User: The target is peptide-methionine (S)-S-oxide reductase from Bacteroidota.

Target sequence: MTKKIGFGGGCHWCTEAYFQSLKGVEKVEQGWISAVTPNEAFSEAVIVHYNEHVIALDILISIHLHTHASTKNHSFREKYRSAVYIFDSTIEATKDIIAAQQKDFKELIITQVLPFKAFKKNSEKQQNYFKKHKEGHFCQKYISPKLQWIEKEYLNYFKPIK

Starting minibinder: NDDFDFEGLSDDEFARRFAQQAARQLAENGFQDAARQIRRLVSDPKFTQSSYFELLRKLEERGDEKFLDLLASLDRPFQ

Modelled complex:
């Protein structure tokens, strides 16, 4: 019933909040992911636990691609690797989902599909960052506008972070 | 990294210049110990992008909300 998928590409506080705002997402673990060679360096990410009968993977991937700079290959991509991390042998299906999203983007999507290797969970101080600090500068300037976009574009899936 | 090499710099040299700017912002906001540690790292001829990320991770373990907010804000162009 519950599936797991990893997402990286932007700040893991932001990514955590985006997925916590979705019906069908049961748990979000915030931290750092290592993938199989050559992507072993730990990079900011979340692990999303979701009910596939409530929210499908293509919706999760679409939200991820629209909420980080998924077409930009910049100098800090080691810290912010643009990726979907899989826990099984669904690489080709996941790549097909990303390819189907290309029509929404003027530039080539650079987001990779990578087999998961290891995860370092952040301390409790950092978990649920938006929930704890939503009135702070970072959350108001950078997270809240993306949550508003998600609410608008995915209204049927949106749930406010309490 | 052609899309984000502002002056054609290697990842390590880009990170060195970024870290210099980060240290100035940290000092300006009262985080003098963190700024000093970053400046020391930047001056090391063995500086790498990875060494900078490792130092930041250590600093973040001890940082309060204001410190963490500032560091995350500095990385905004890479979101």
């Amino acid at each position: 019933m519950t599936k797991k998928i990893g997402f990286g590409g932007g700040c893991h506080w932001c990514t955590e909040a985006y997925f916590q705002s979705l019906k069908g997402v049961e748990k979000v673990e915030q931290g750092w992911i290592s993938a199989v060679t050559p992507n072993e360096a730990f990079s900011e990410a979340v692990i999303v636990h979701y009910n596939e009968h409530v929210i499908a993977l293509d919706i999760l991937i679409s939200i991820h691609l629209h909420t980080h700079a998924s077409t930009k290959n910049h100098s800090f991509r080691e810290k912010y690797r643009s990726a979907v991390y899989i826990f099984d042998s669904t690489i080709e299906a996941t790549k097909d989902i990303i390819a189907a999203q290309q029509k929404d983007f003027k530039e080539l999507i650079i987001t990779q599909v990578l087999p998961f290797k290891a995860f370092k969970k952040n301390s409790e101080k950092q978990q649920n960052y938006f929930k704890k600090h939503k009135e702070g500068h970072f959350c108001q300037k950078y997270i809240s506008p993306k949550l508003q976009w998600i609410e608008k574009e995915y209204l049927n899936y949106f749930k406010p972070i309490k | 990294n052609d899309d984000f090499d502002f002056e054609g710099l290697s990842d390590d040299e880009f990170a060195r210049r970024f870290a210099q700017q980060a240290a100035r912002q940290l000092a300006e906001n009262g985080f003098q110990d963190a700024a000093r540690q970053i400046r020391r790292l930047v001056s090391d001829p063995k500086f790498t992008q990875s060494s900078y990320f490792e130092l930041l991770r250590k600093l973040e373990e001890r940082g309060d909300e204001k410190f963490l907010d500032l560091l995350a804000s500095l990385d905004r162009p890479f979101q």

Reply: None of these binders has been made or tested; all structures and binding effects are predictions.

User: Would changing the binder's Phe4 to Gln help or hurt the interaction?

Reply: Neither, really, in the prediction. This loop position makes no lasting target contact with either side chain, which probably explains the indifference. The starting design remains the parent.

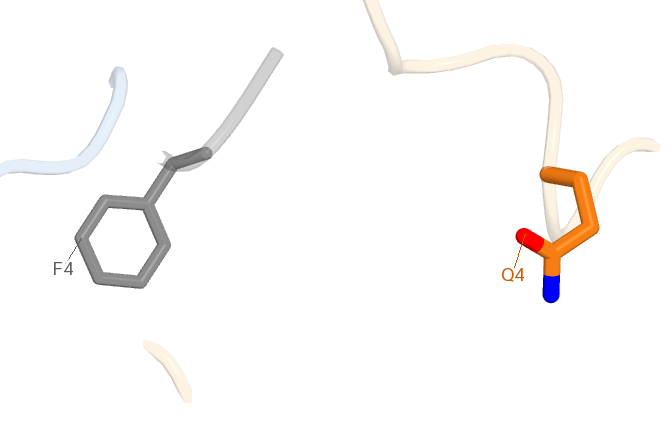
Phe4 to Gln, with the old binder overlaid on the new pose: old side chains are gray, new ones orange and target residues blue, though none is close enough here. The close-ups each come from a single predicted structure, whose polar contacts are dashed; a bond that most other predictions lack is treated as absent in the text.

User: Is the variant with Asp11 to Leu, Ala72 to Gly and Asp75 to Trp a poorer binder than the parent?

Reply: No, it is predicted to bind better, and becomes the parent. In helix 4, position 75 gives up a salt bridge with target Lys79 and a hydrogen bond to Tyr80, instead lying against both and Phe76. A ring may suit this largely aromatic patch, though no change is isolated. Nearby Gly72 only grazes target Trp13 and Phe138, where alanine packed, while Leu11 in helix 1 still meets target Ser75.

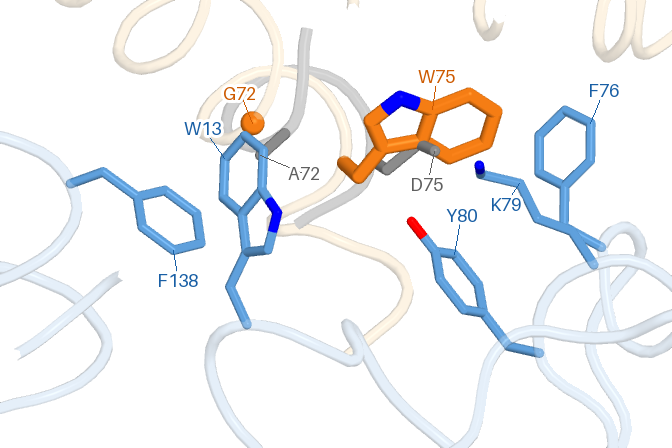
Asp75 to Trp and Ala72 to Gly, with target Trp13, Phe76, Lys79, Tyr80 and Phe138.

User: Characterise the effect of Gln79 to His on binding.

Reply: Unfavourable: predicted binding suffers greatly, so the parent stays. At the binder's tail, glutamine hydrogen-bonds to the backbone of target Cys11 and pairs its own backbone with target Ala69. Histidine touches target Cys11 and Phe138 but makes neither bond, and binder Asp69 loses its bond to target His137. The new packing apparently cannot compensate.

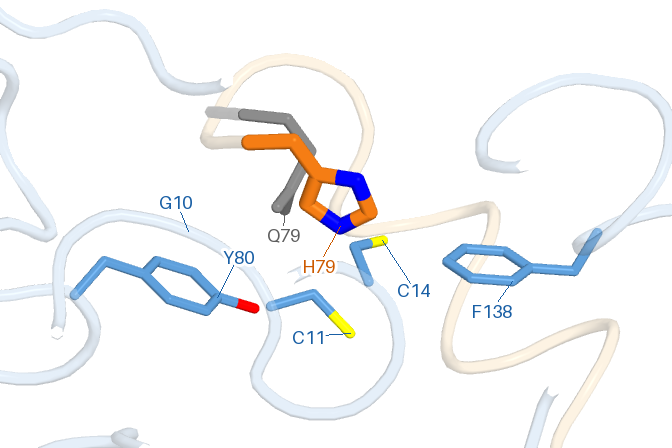
Gln79 to His, with target Cys11, Tyr80 and Phe138.

User: Will the target be bound less tightly after Phe53 to Ile, Ser73 to Val and Gln79 to His?

Reply: No, more tightly, as modelled, and all three carry forward. Ile53 in helix 3 trades target Phe76 for Trp32 and Glu78, keeping Lys79. Val73 in helix 4 rests on target Phe138, which serine only brushed. His79 now preserves the backbone bond to target Ala69 and also reaches Tyr80. The accompanying changes may let the tail seat histidine differently.

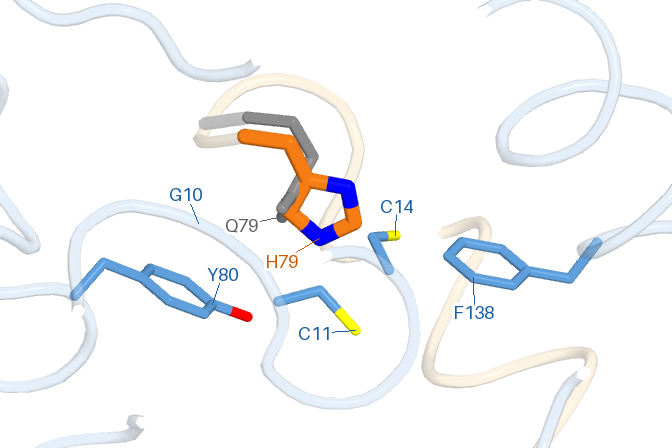
Gln79 to His, with target Gly10, Cys11, Cys14, Tyr80 and Phe138.

User: Is complex formation favoured or disfavoured by Phe6 to Leu and Trp75 to Phe?

Reply: Favoured, by prediction, making this the parent. Phe75 covers the same target residues as tryptophan, Phe76, Lys79 and Tyr80, and binder Tyr52 now also reaches target Phe76. Loop residue 6 loses only a glancing touch on target Ser75. The smaller ring may fit more comfortably, but the two contributions cannot be separated.

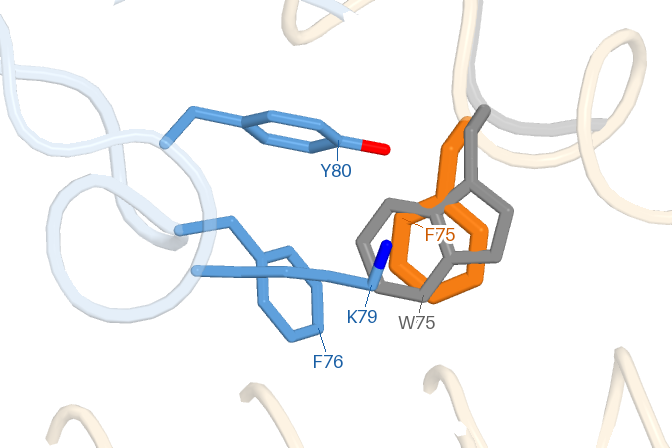
Trp75 to Phe, with target Phe76, Lys79 and Tyr80.

User: Should the combination of Gly63 to Lys, Arg76 to Tyr and Phe78 to Tyr be avoided?

Reply: Yes, computed binding drops sharply. Both tyrosines keep their predecessors' contacts, but the binder shifts. Its residues 62 and 63 lose their backbone bonds to target Lys125, Leu68 leaves target Tyr129, and His79 loses its bond to target Ala69. Glycine permits unusual backbone angles, which the loop before helix 4 may need.

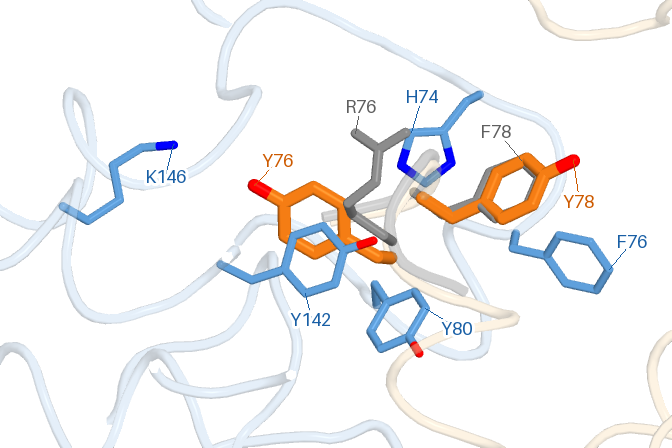
Phe78 to Tyr and Arg76 to Tyr, with target His74, Phe76, Tyr80 and Tyr142.

User: Would Arg76 to Pro with His79 to Gln help or hurt?

Reply: Hurt, badly, in the prediction, and no reliable binding arrangement emerges. In the parent, Arg76 lies against target Tyr142 and His79 against target Cys11, Tyr80 and Phe138. Since earlier parents accommodate Gln79, proline is the likelier culprit: lacking a backbone amide hydrogen, it may distort the end of helix 4.

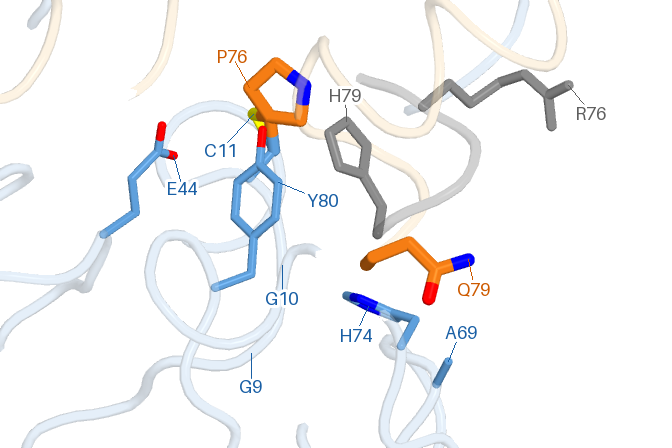
His79 to Gln and Arg76 to Pro, with target Cys11, Ala69, His74 and Tyr80.

User: Is the variant with Phe14 to His, Glu61 to Asp and His79 to Phe a poorer binder?

Reply: No, it is predicted to be about equivalent, and the parent stays. His14 in helix 1 leaves target Phe76 but hydrogen-bonds to Ser75. In helix 3, Asp61 bonds to target Ser123, replacing a backbone bond to Lys125. Phe79 keeps the tail's contacts and adds target Gly10 and Cys14. Gains and losses may cancel.

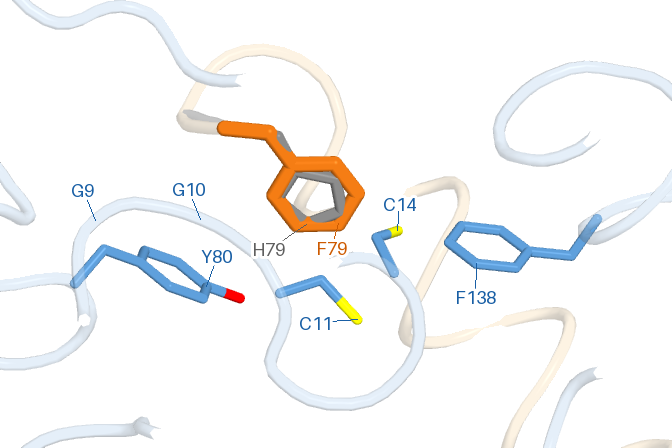
His79 to Phe, with target Gly10, Cys11, Cys14, Tyr80 and Phe138.

User: Characterise the effect of Ile53 to Val, Glu65 to Asn and Phe78 to Leu.

Reply: Strongly unfavourable: modelled binding suffers. Val53 keeps isoleucine's partners, but Asn65 in helix 4 loses the hydrogen bond to target His133. In the tail, Leu78 retains target Phe76 and the backbone bond to His74, yet no longer packs against His74 or Tyr80. Binder His79 also leaves target Phe138. A broad ring at 78 may brace the tail, though any of these changes could contribute.

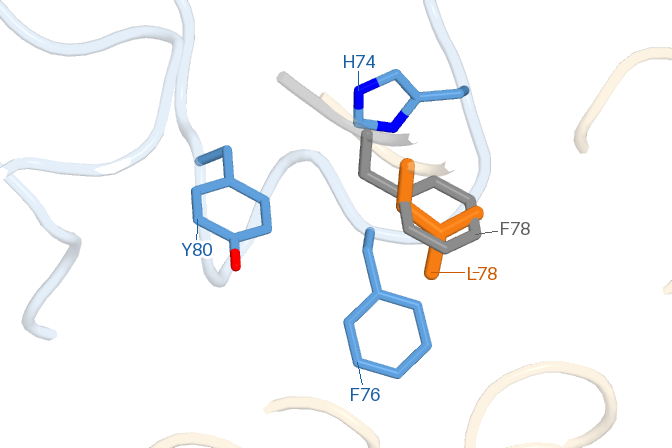
Phe78 to Leu, with target His74, Phe76 and Tyr80.

User: Will the target be bound less tightly after Phe18 to Asp, Arg57 to Glu and Arg76 to Met?

Reply: Yes, far less tightly by prediction, with the binder's placement uncertain. In the parent, these positions touch target Phe76, Trp32 and Tyr142, respectively. Glu57 might relieve repulsion between helix 3 and target Lys120, but Asp18 puts a charge where helix 1 meets an aromatic ring, plausibly a greater cost.

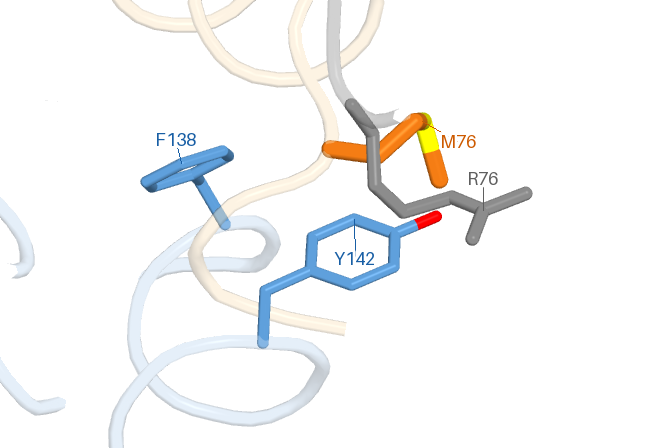
Arg76 to Met, overlaid on the parent's pose, with target Phe138 and Tyr142.

User: Is complex formation favoured or disfavoured by Phe75 to His and Arg76 to His?

Reply: Neither; predicted formation is essentially unaffected, and the parent stays. His75 gives up phenylalanine's packing and merely skims target Tyr80. However, His76 adds a hydrogen bond to target Tyr142, and binder Asp69 gains one to the backbone of target His137, perhaps offsetting that loss.

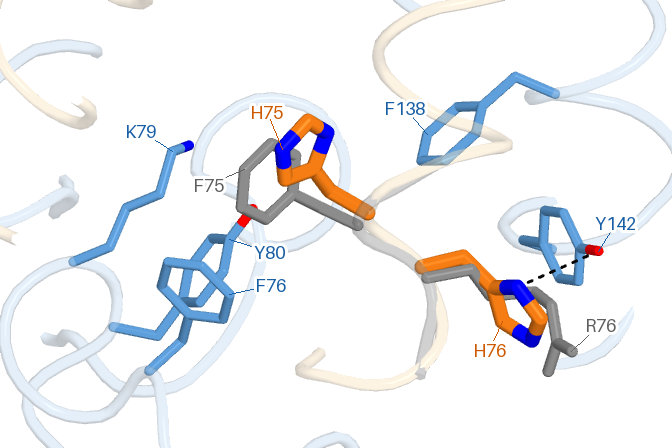
Phe75 to His and Arg76 to His, with target Phe76, Lys79, Tyr80 and Tyr142.

User: Should the combination of Ile53 to Lys, Leu68 to Ile and His79 to Leu be avoided?

Reply: Yes, expected binding falls steeply, leaving no trustworthy structure to explain why. Lys53 would bring positive charge beside target Lys79. Ile68, branching close to the backbone of helix 4, might fit target Trp13 and Tyr129 less well, and Leu79 removes a ring from beside target Tyr80 and Phe138.

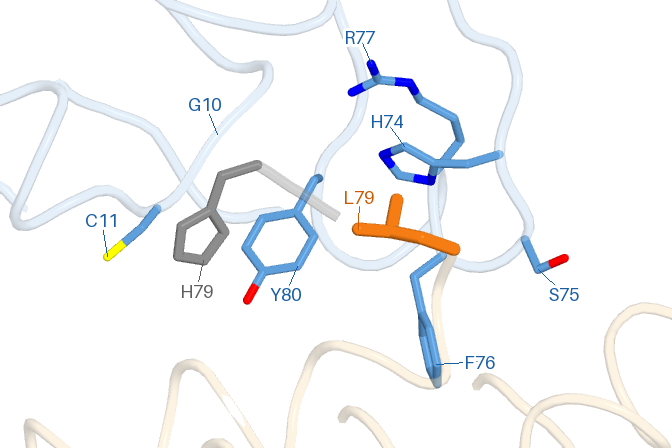
His79 to Leu, overlaid on the parent's pose, with target Cys11, His74 and Tyr80.

User: Would Ala15 to Ser with Ser50 to Thr help or hurt?

Reply: Hurt, severely, as computed, and the new contacts are uncertain. The parent's Ala15, in helix 1, touches target Phe76, while its Ser50, in helix 3, hydrogen-bonds to target Glu78. An added hydroxyl or methyl might crowd these sites, but the contacts alone do not explain so large an effect.

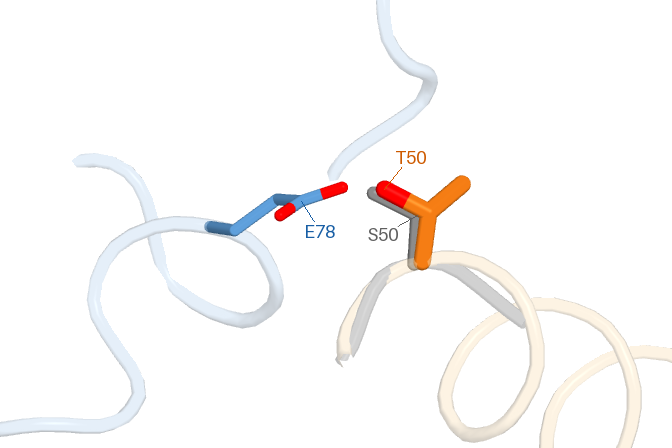
Ser50 to Thr, overlaid on the parent's pose, with target Glu78.

User: Is the variant with Gly63 to Gln, Leu68 to Trp and Phe78 to Glu a poorer binder?

Reply: Yes, a much poorer one in the prediction, without a dependable docked position. Gln63 may strain the loop that bonds to target Lys125, and Trp68 may be too bulky beside target Trp13 and Tyr129. The new glutamate offers a charge where phenylalanine meets the target's His74, Phe76 and Tyr80 rings. Any could be responsible.

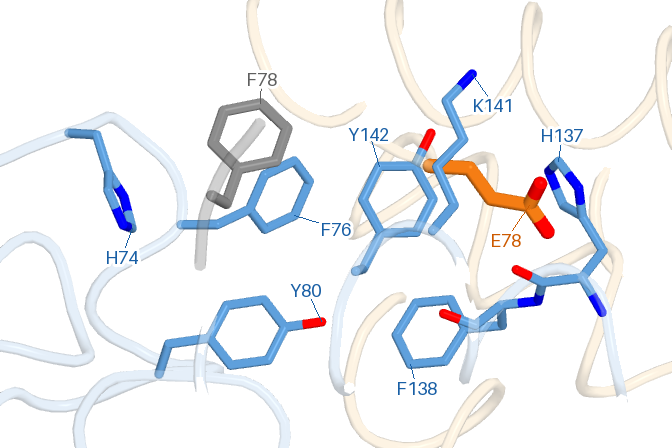
Phe78 to Glu, overlaid on the parent's pose, with target His74, Phe76 and Tyr80.

User: Characterise the effect of Arg76 to Ser.

Reply: Favourable: predicted binding improves, and the change is kept. Serine maintains contact with target Tyr142 and adds a hydrogen bond to it. Binder Glu60 also gains a bond to target His12, and binder Asp69 one to the backbone of target His137. A compact polar residue may help helix 4 settle, consistent with His76 also bonding to that tyrosine.

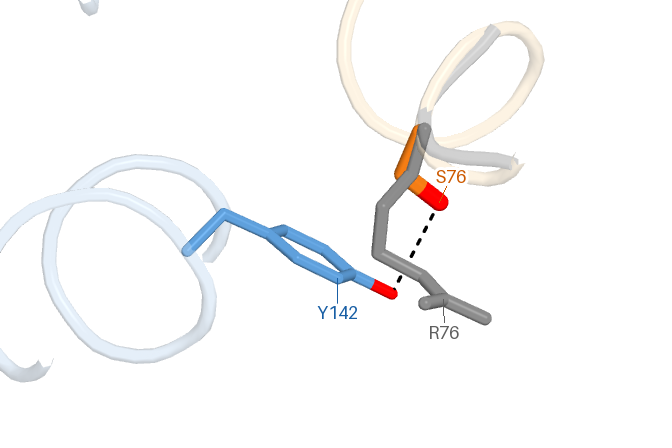
Arg76 to Ser, with target Tyr142.

User: Which design is best overall?

Reply: The Ser76 variant, predicted to bind far better than the start, with a confidently modelled interface. It also carries Leu6, Leu11, Ile53, Gly72, Val73, Phe75 and His79.

Its sequence is: NDDFDLEGLSLDEFARRFAQQAARQLAENGFQDAARQIRRLVSDPKFTQSSYIELLRKLEERGDEKFLDLLGVLFSPFH

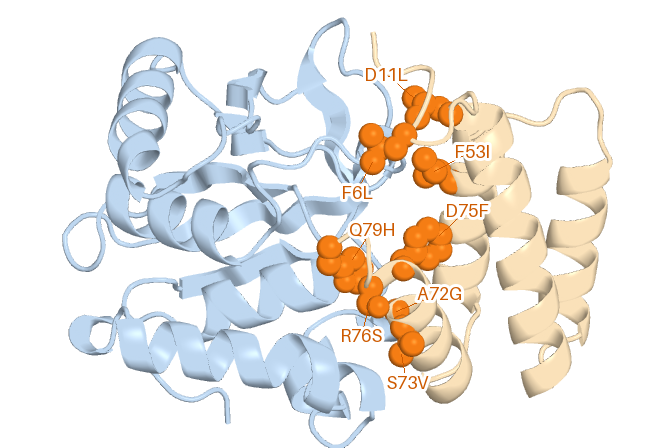
The final complex, with the target pale blue, the binder pale orange and side chains that differ from the start as orange spheres.

User: What does this target want from a binder?

Reply: The predictions favour nonpolar cover for its aromatic residues. Binder Phe14, Ala15, Phe18, Tyr52, Phe75 and Phe78 surround target Phe76, the last two also meeting Tyr80. Aliphatic side chains suit binder positions 53, 68 and 73, against target Trp32, Trp13 and Phe138, respectively.

They also favour hydrogen bonds around that packing: Ser50 to target Glu78, Glu65 to target His133, Ser76 to target Tyr142, and the Gly63 backbone to target Lys125. Binder position 79 accommodates His or Phe in variants that preserve its backbone bond to target Ala69.

They disfavour variants with acidic residues at binder positions 18 or 78, leucine at 78, lysine at 53, proline at 76, or replacements for Gly63, Leu68 or the Ala15 and Ser50 pair. These warnings come from combined changes, so the individual culprits remain uncertain.